# Designing a minibinder against ureidoglycolate hydrolase

Let's begin with the surface the binder covers on our target, ureidoglycolate hydrolase from *Selaginella moellendorffii*. It is a patch of strands, bordered by loops and a short helical stretch, where charged and polar side chains mix with hydrophobic ones. Every structure you will hear about is a model, and every effect on binding is a prediction drawn from those models.

The target sequence: MRAVPITEENFRPFGQLLGKIGDGCEYGSGDAQLNLANGIPRFYLMELRKTGLRFKRITHHARVTQCLGSVGAHPWYMAVSLPSIVDPSSQHEGAVRSNAGGHYYLPPSHASVQVFKIDGPRFIKLNEGTWHAGPLFGDRDSMVFYNLELSDTNVVDHTTHVFEDDVLIED

Our starting binder, 75 residues long: MSELKVFESEEEIFEYGLKLLKEAAEKLGMDIEELKKASEEEQIKVFLALQELGGDNFHQMVSITMDDLRRFLNE

The two are predicted to dock like this:
Amino acid sequence: MRAVPITEENFRPFGQLLGKIGDGCEYGSGDAQLNLANGIPRFYLMELRKTGLRFKRITHHARVTQCLGSVGAHPWYMAVSLPSIVDPSSQHEGAVRSNAGGHYYLPPSHASVQVFKIDGPRFIKLNEGTWHAGPLFGDRDSMVFYNLELSDTNVVDHTTHVFEDDVLIED
Amino acid sequence: MSELKVFESEEEIFEYGLKLLKEAAEKLGMDIEELKKASEEEQIKVFLALQELGGDNFHQMVSITMDDLRRFLNE
């Protein structure tokens, strides 16, 4: 699967791409549009080891708009798919109940996944329910990321789908 | 940072996660069989304790082990 350079336009269905803003600018649509109300916000530096440009697992958070950006502006990748949370009262064939939050969703398909390359002094916001795999990278043994979520996101709001085979990312 | 564990397989990550789950349950006064019968609220408290015990290593394992550990507890 070929990675595409991220832009504000091509990432818009999944969240936001955010870059530098002038210090005197008022809060507006160019800022990350956040929902942190469902818990205690947790903003920290997350160190990850490389796993290569591949993934088999994809995850969504239903109750937070997570933000991620690389420390040092080093390039990294994120695979994403559109939110697929559904109302259980609407007869949706193939809906699955999440083990983490009890909500229902339609499983993402391999064909619906898009892979973005993020570089420069920019970060992303993931909309609630956006499926994601990453941060992914291959050039460094480890990287550090600014990570904004809730204190319990990875316990109560971590829904995972496993593809049959690894998805390989082409730079 | 120099204390990140090296995992060579998903099975090794699951075994580490299971070890932390047992330790977290013990800290809250229960064994695994009691945890399987516990309320959702009690299980969440154990998983939060597991997150704390895992420290920096938690993020290497969360996408692989949390659903698997939940399935293990719920059969």

The starting binder meets this patch with an N-terminal loop and helices 1, 3 and 4. All substitutions are in the binder. We compare each mutant with the best design so far, which we call the reference.

## 1. Val6Leu

We first try Val6Leu, in the N-terminal loop, and the predicted effect is neutral. Valine rests against the target's Arg49, while leucine only grazes it. Elsewhere, the backbone of binder Ile64 gains a hydrogen bond to target Arg57, and binder Arg70 leaves target Ala100. These shifts may cancel out. We keep valine.

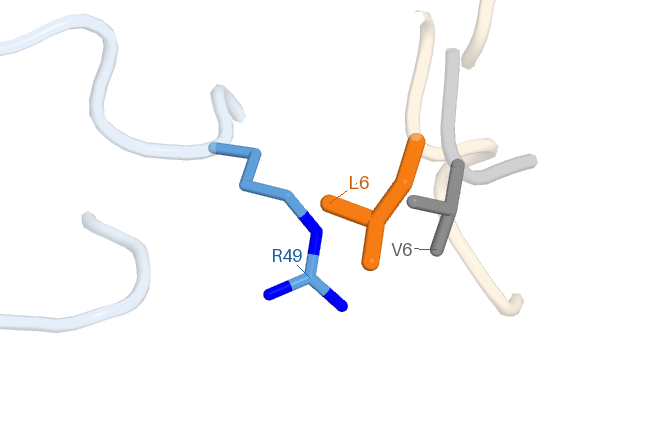
Val6Leu beside target Arg49, with the old side chain gray, the new one orange and target residues blue, as in all the close-ups. In every panel, a dashed line is a polar contact in that particular model; the text goes by what most predictions agree on, which may be fewer bonds.

## 2. Leu48Met, Asp67Glu and Asp68Phe

This mutant combines Leu48Met in helix 3 with Asp67Glu and Asp68Phe in helix 4, and it ranks far lower. In the reference, binder Leu48 lies against target Asp152 and Val155, Asp67 hydrogen-bonds to the backbone of target Thr160, and Asp68 has no steady partner. The mutant cannot be placed reliably on the target, so we cannot read its contacts or single out a cause. We drop all three.

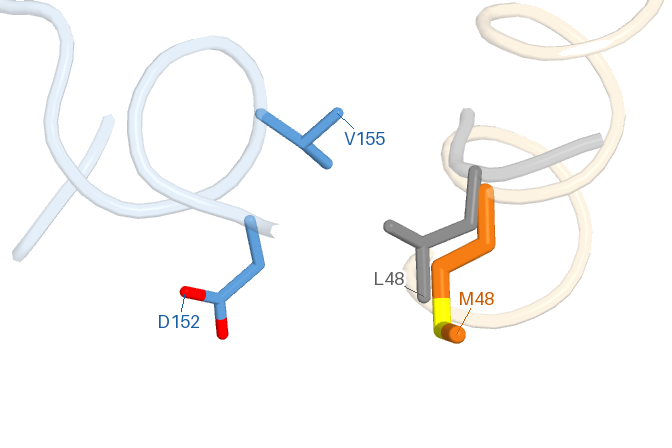
Leu48Met near target Asp152 and Val155, with the mutant laid onto the reference pose.

## 3. Asp67Leu

With Asp67Leu alone, in helix 4, computed binding goes up sharply. The hydrogen bond to the backbone of target Thr160 gives way to packing against that residue. Binder Met66 now reaches target Val155, and binder Asp68 forms a salt bridge with target Arg57, although binder Phe47, Gln51 and Phe58 lose contacts.

Why might giving up a hydrogen bond help? A carboxylate is costly to strip of water, whereas leucine benefits from burial and suits a helix. This mutant becomes the reference.

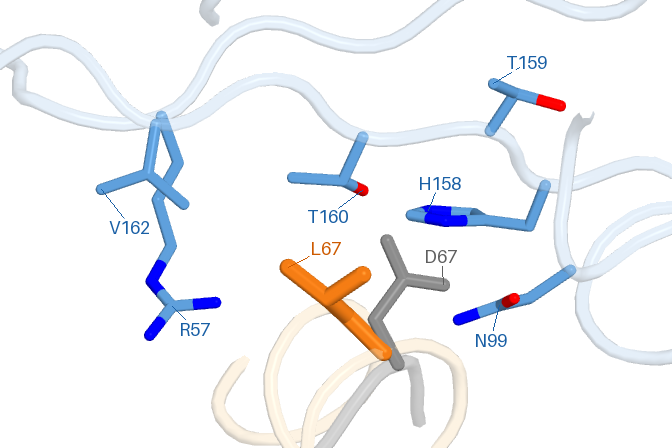
Asp67Leu among target residues including Arg57, Asn99, Thr160 and Val162.

## 4. Glu10Ser, Gln60Ala and Leu67Val

Next come Glu10Ser in helix 1 and Gln60Ala and Leu67Val in helix 4, which together underperform badly in silico. No dependable pose emerges. Serine cannot keep Glu10's salt bridge with target Arg57, alanine shortens a side chain that brushes target Arg49, and valine has less reach than leucine toward target Thr160. Any of these could matter, and none is kept.

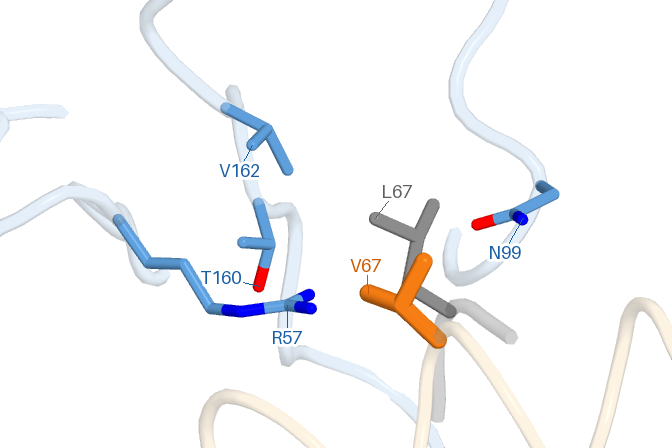
Leu67Val with target Arg57, Asn99, Thr160 and Val162.

## 5. Met66Leu

For Met66Leu, also in helix 4, the predicted effect is strongly negative. Methionine spreads across target Asn154, Val155 and His158, but leucine holds only His158. Next door, binder Leu67 loses target Thr160, and renewed contact between binder Phe58 and target Asn154 does not compensate. Both side chains are hydrophobic, so shape is the likely issue: a long, flexible chain can follow a surface that a branched one cannot. Methionine stays.

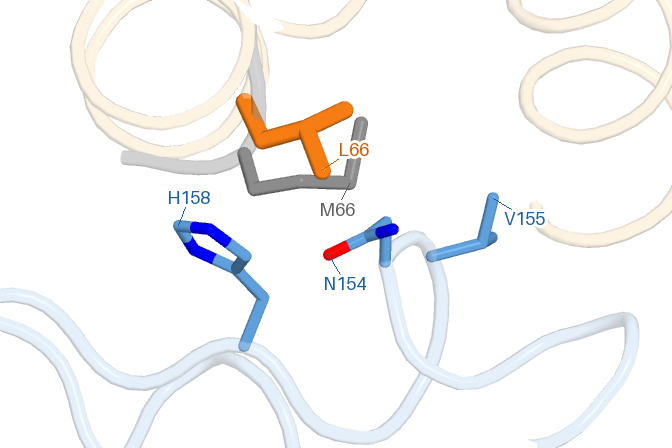
Met66Leu with target Asn154, Val155 and His158.

## 6. Phe58Asn

Phe58Asn, early in helix 4, ranks much lower. Old and new side chains both just skim target Asn154, so the direct contact explains little. Binder His59 loses its hydrogen bond to target Tyr44 and binder Met66 leaves target Val155, while other contacts form. Perhaps the aromatic ring supports the binder's own fold. We retain it.

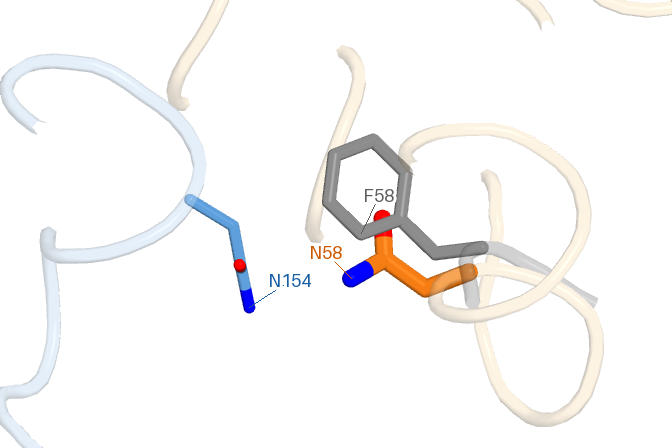
Phe58Asn beside target Asn154.

## 7. Glu10Asp, His59Ala and Asp68Trp

Now take Glu10Asp in helix 1, with His59Ala and Asp68Trp in helix 4. Computed binding goes down steeply. In the reference, both acids pair with target Arg57, and His59 hydrogen-bonds to target Tyr44 while touching target Met46 and Leu48. The mutant has no trustworthy pose. Losing the histidine ring or replacing an acid with bulky tryptophan could hurt, but we cannot separate the substitutions, and the reference stands.

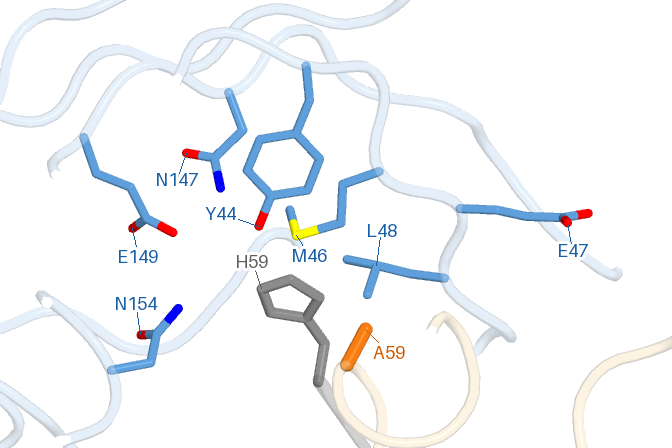
His59Ala near target Tyr44, Met46 and Leu48, with the mutant superposed on the reference pose.

## 8. Leu4Met

Back in the N-terminal loop, Leu4Met underperforms in silico. Methionine covers the same target residues as leucine: Glu47, Leu48 and Arg49. The visible loss is elsewhere, in the hydrogen bond from binder His59 to target Tyr44. The local contacts don't explain the result, though a more flexible side chain may anchor the loop less firmly. Leucine remains.

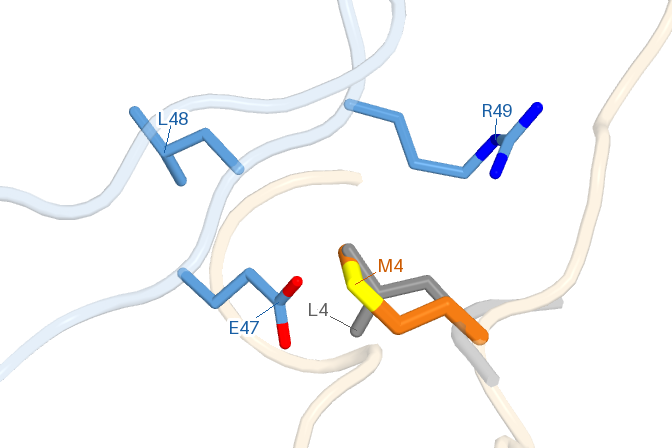
Leu4Met against target Glu47, Leu48 and Arg49.

## 9. Val6Ile, Phe47Trp and Ser63Asp

Here we have Val6Ile in the loop, Phe47Trp in helix 3 and Ser63Asp in helix 4, and the mutant ranks higher. Isoleucine maintains the contact with target Arg49. Tryptophan settles against target Val155, which phenylalanine hardly reaches, while binder Met66 moves off that valine.

Serine at 63 touches target Thr160. Aspartate keeps that contact, hydrogen-bonds to target Thr59 and His158, and lies against target Arg57. That is a plausible home for an acid, but the credit belongs to the set. All three enter the reference.

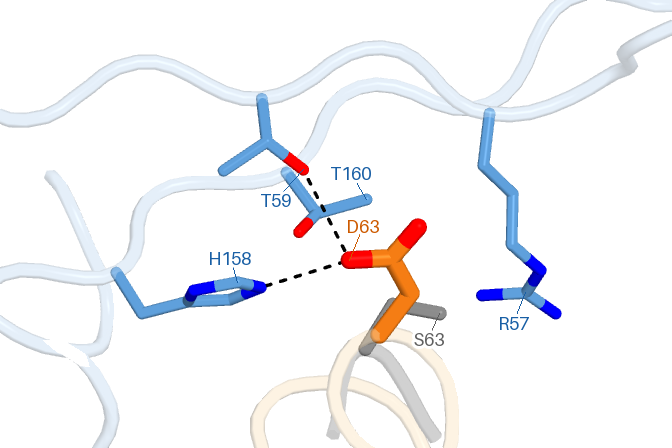
Ser63Asp with target Arg57, Thr59, His158 and Thr160.

## 10. Glu10Arg

Glu10Arg reverses a charge in helix 1, and the predicted effect is heavily negative. The salt bridge with target Arg57 is replaced by two positive groups close together. Binder Leu48, Ile64 and Leu67 also lose contacts, despite gains at binder Asp63 and Met66. Repulsion probably unsettles the wider interface, and we keep glutamate.

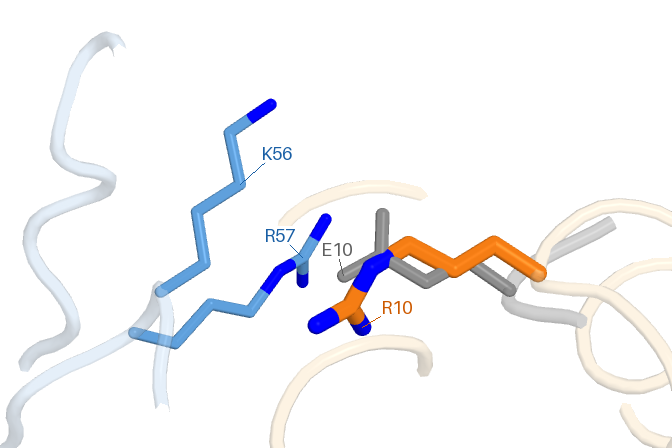
Glu10Arg near target Lys56 and Arg57.

## 11. Leu4Lys

When we make Leu4Lys in the loop, computed binding goes down. Leucine lies along target Glu47, Leu48 and Arg49, whereas lysine brings its positive charge close to that arginine. Binder Ser2 also loses a hydrogen bond to target Glu47. Repulsion may contribute, but uncharged methionine underperforms here too, so leucine's compact shape probably matters as well. The reference is unchanged.

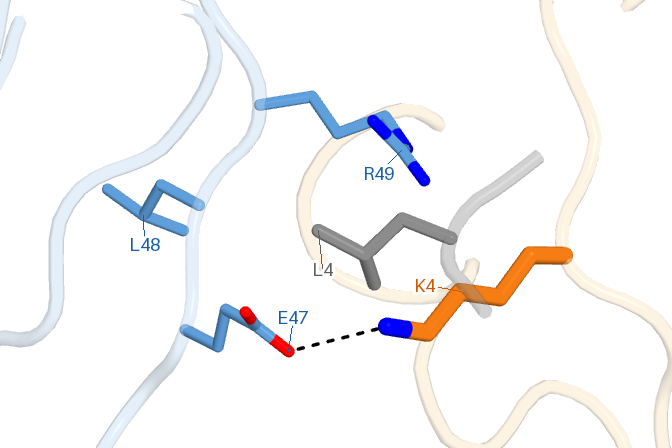
Leu4Lys with target Glu47, Leu48 and Arg49.

## 12. Trp47Phe

Trp47Phe restores the original residue in helix 3, and it ranks about level with the reference. The smaller ring largely withdraws from target Val155, and binder Met66 takes up contact there. Binder Leu48 and Ile64 lose touch with target Asp152 and Arg57, respectively. This suggests that the earlier gain depends more on Ile6, Asp63 or both than on tryptophan, which we nevertheless carry forward.

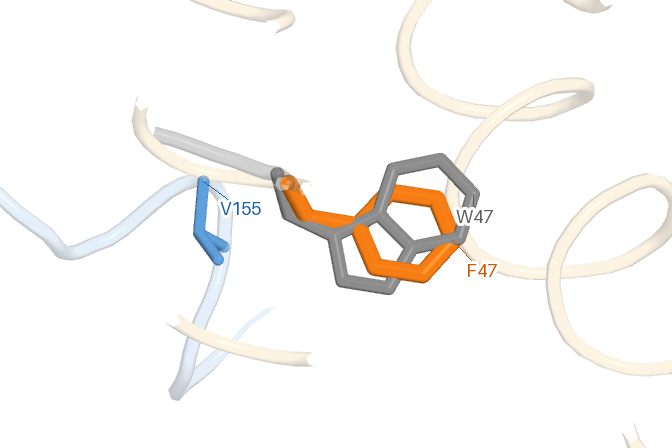
Trp47Phe beside target Val155.

## 13. Lys5Arg

Lys5Arg, in the loop, leaves computed binding essentially unchanged. Both side chains are positive, and both make only glancing contact with target Arg49. Binder Ser2 loses its hydrogen bond to target Glu47 at no apparent cost. The position seems peripheral, and lysine stays.

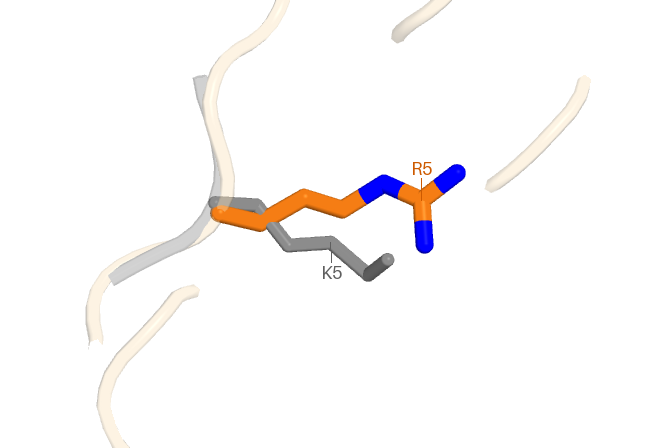
Lys5Arg, with no target residue close enough to be drawn.

## 14. His59Pro

His59Pro, near the start of helix 4, outperforms the reference in silico. In this reference, histidine touches target Met46 and Leu48 but no longer hydrogen-bonds to target Tyr44. Proline keeps only Met46. Farther along, binder Met66 gains a backbone hydrogen bond to target Asn99 and returns to target Val155.

Proline usually disrupts a helix, but it often fits the first turn, where its backbone need not donate a helical hydrogen bond. Its rigidity may help seat helix 4. This is our new reference.

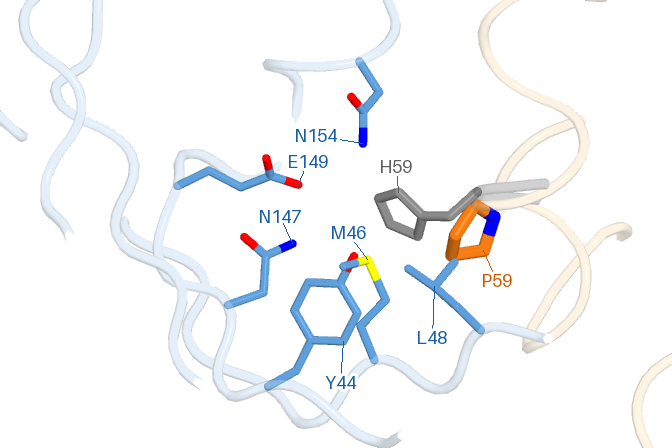
His59Pro among target residues including Tyr44, Met46 and Leu48.

## 15. Leu48Glu

The predicted effect of Leu48Glu, in helix 3, is negligible. Glutamate keeps leucine's contact with target Val155 but leaves target Asp152, as we might expect between two acids. Binder Gln51 and Phe58 engage target Asn154 and binder Arg70 reaches target Ala100, while binder Met66 loses target Asn99 and Val155. The exchange appears even, so we keep leucine.

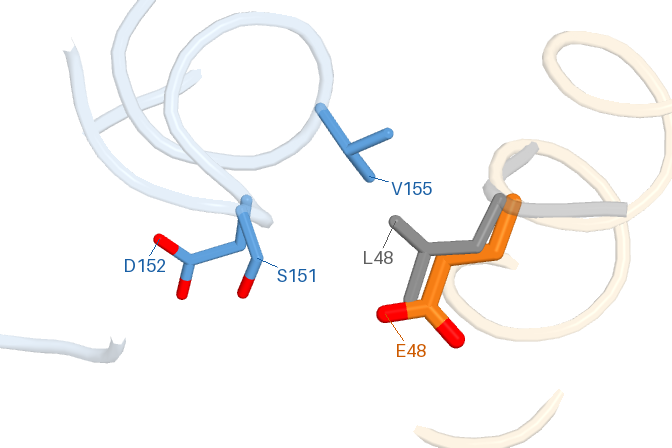
Leu48Glu with target Ser151, Asp152 and Val155.

## 16. Glu10Asp

On its own, Glu10Asp in helix 1 ranks much the same as the reference. The shorter acid still forms the salt bridge with target Arg57, so charge seems to matter more than length. That also points toward His59Ala or Asp68Trp as the trouble in mutant 7, although the background has since changed. Glutamate remains.

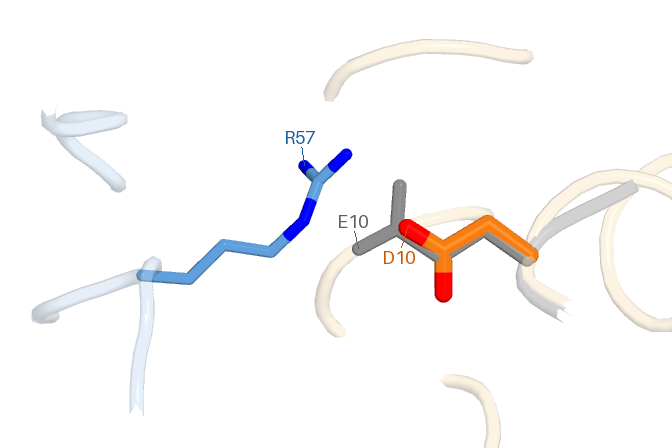
Glu10Asp beside target Arg57.

## 17. Glu10Lys

With Glu10Lys at the same helix 1 position, computed binding goes down dramatically. A positive group again faces target Arg57 in place of the salt bridge. Binder Met66 loses its hydrogen bond to target Asn99, and new contacts from binder Phe58 and Asp63 do not make up the difference. Both acids work here and both bases rank far lower, which argues for charge pairing. We keep glutamate.

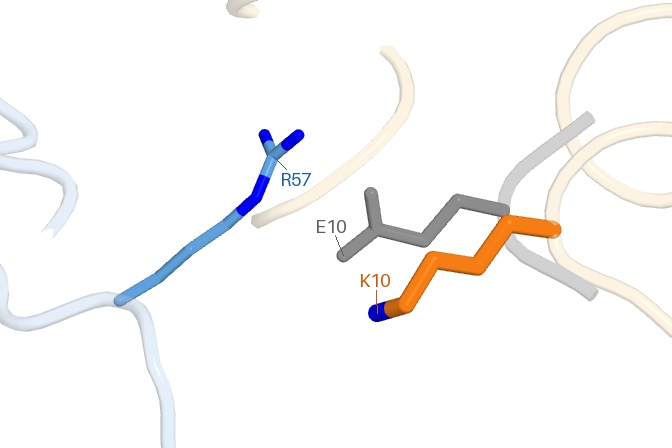
Glu10Lys beside target Arg57.

## What this target wants

The best design overall is mutant 14, carrying Val6Ile, Phe47Trp, His59Pro, Ser63Asp and Asp67Leu. It ranks far higher than the start, and its interface is modeled with confidence.

Its sequence: MSELKIFESEEEIFEYGLKLLKEAAEKLGMDIEELKKASEEEQIKVWLALQELGGDNFPQMVDITMLDLRRFLNE

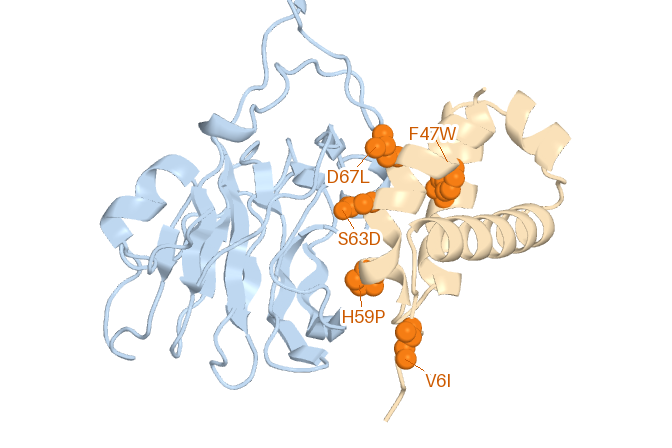
The final complex, with the target pale blue, the binder pale orange and side chains that differ from the start as orange spheres.

So what do the predictions favor? First, acids around target Arg57. Binder position 10 takes glutamate or aspartate, and binder Asp68 and Asp63 join it there, though neither is tested alone.

Second, they favor well-fitted hydrophobic side chains on binder helix 4: leucine at 67 against target Asn99 and Thr160, methionine at 66 over target Asn154 and Val155, and proline at 59 beside target Met46. Binder Phe58 is worth keeping despite its slight contact. In the binder's loop, leucine is preferred at 4, along target Glu47 to Arg49. Binder positions 5, 6, 47 and 48 tolerate the alternatives tried singly.

Finally, the predictions advise against positive charge at binder position 10 or 4, where it faces target arginines. They also warn against assuming that hydrophobic residues are interchangeable, since exchanging leucine and methionine lowers computed binding at both 4 and 66.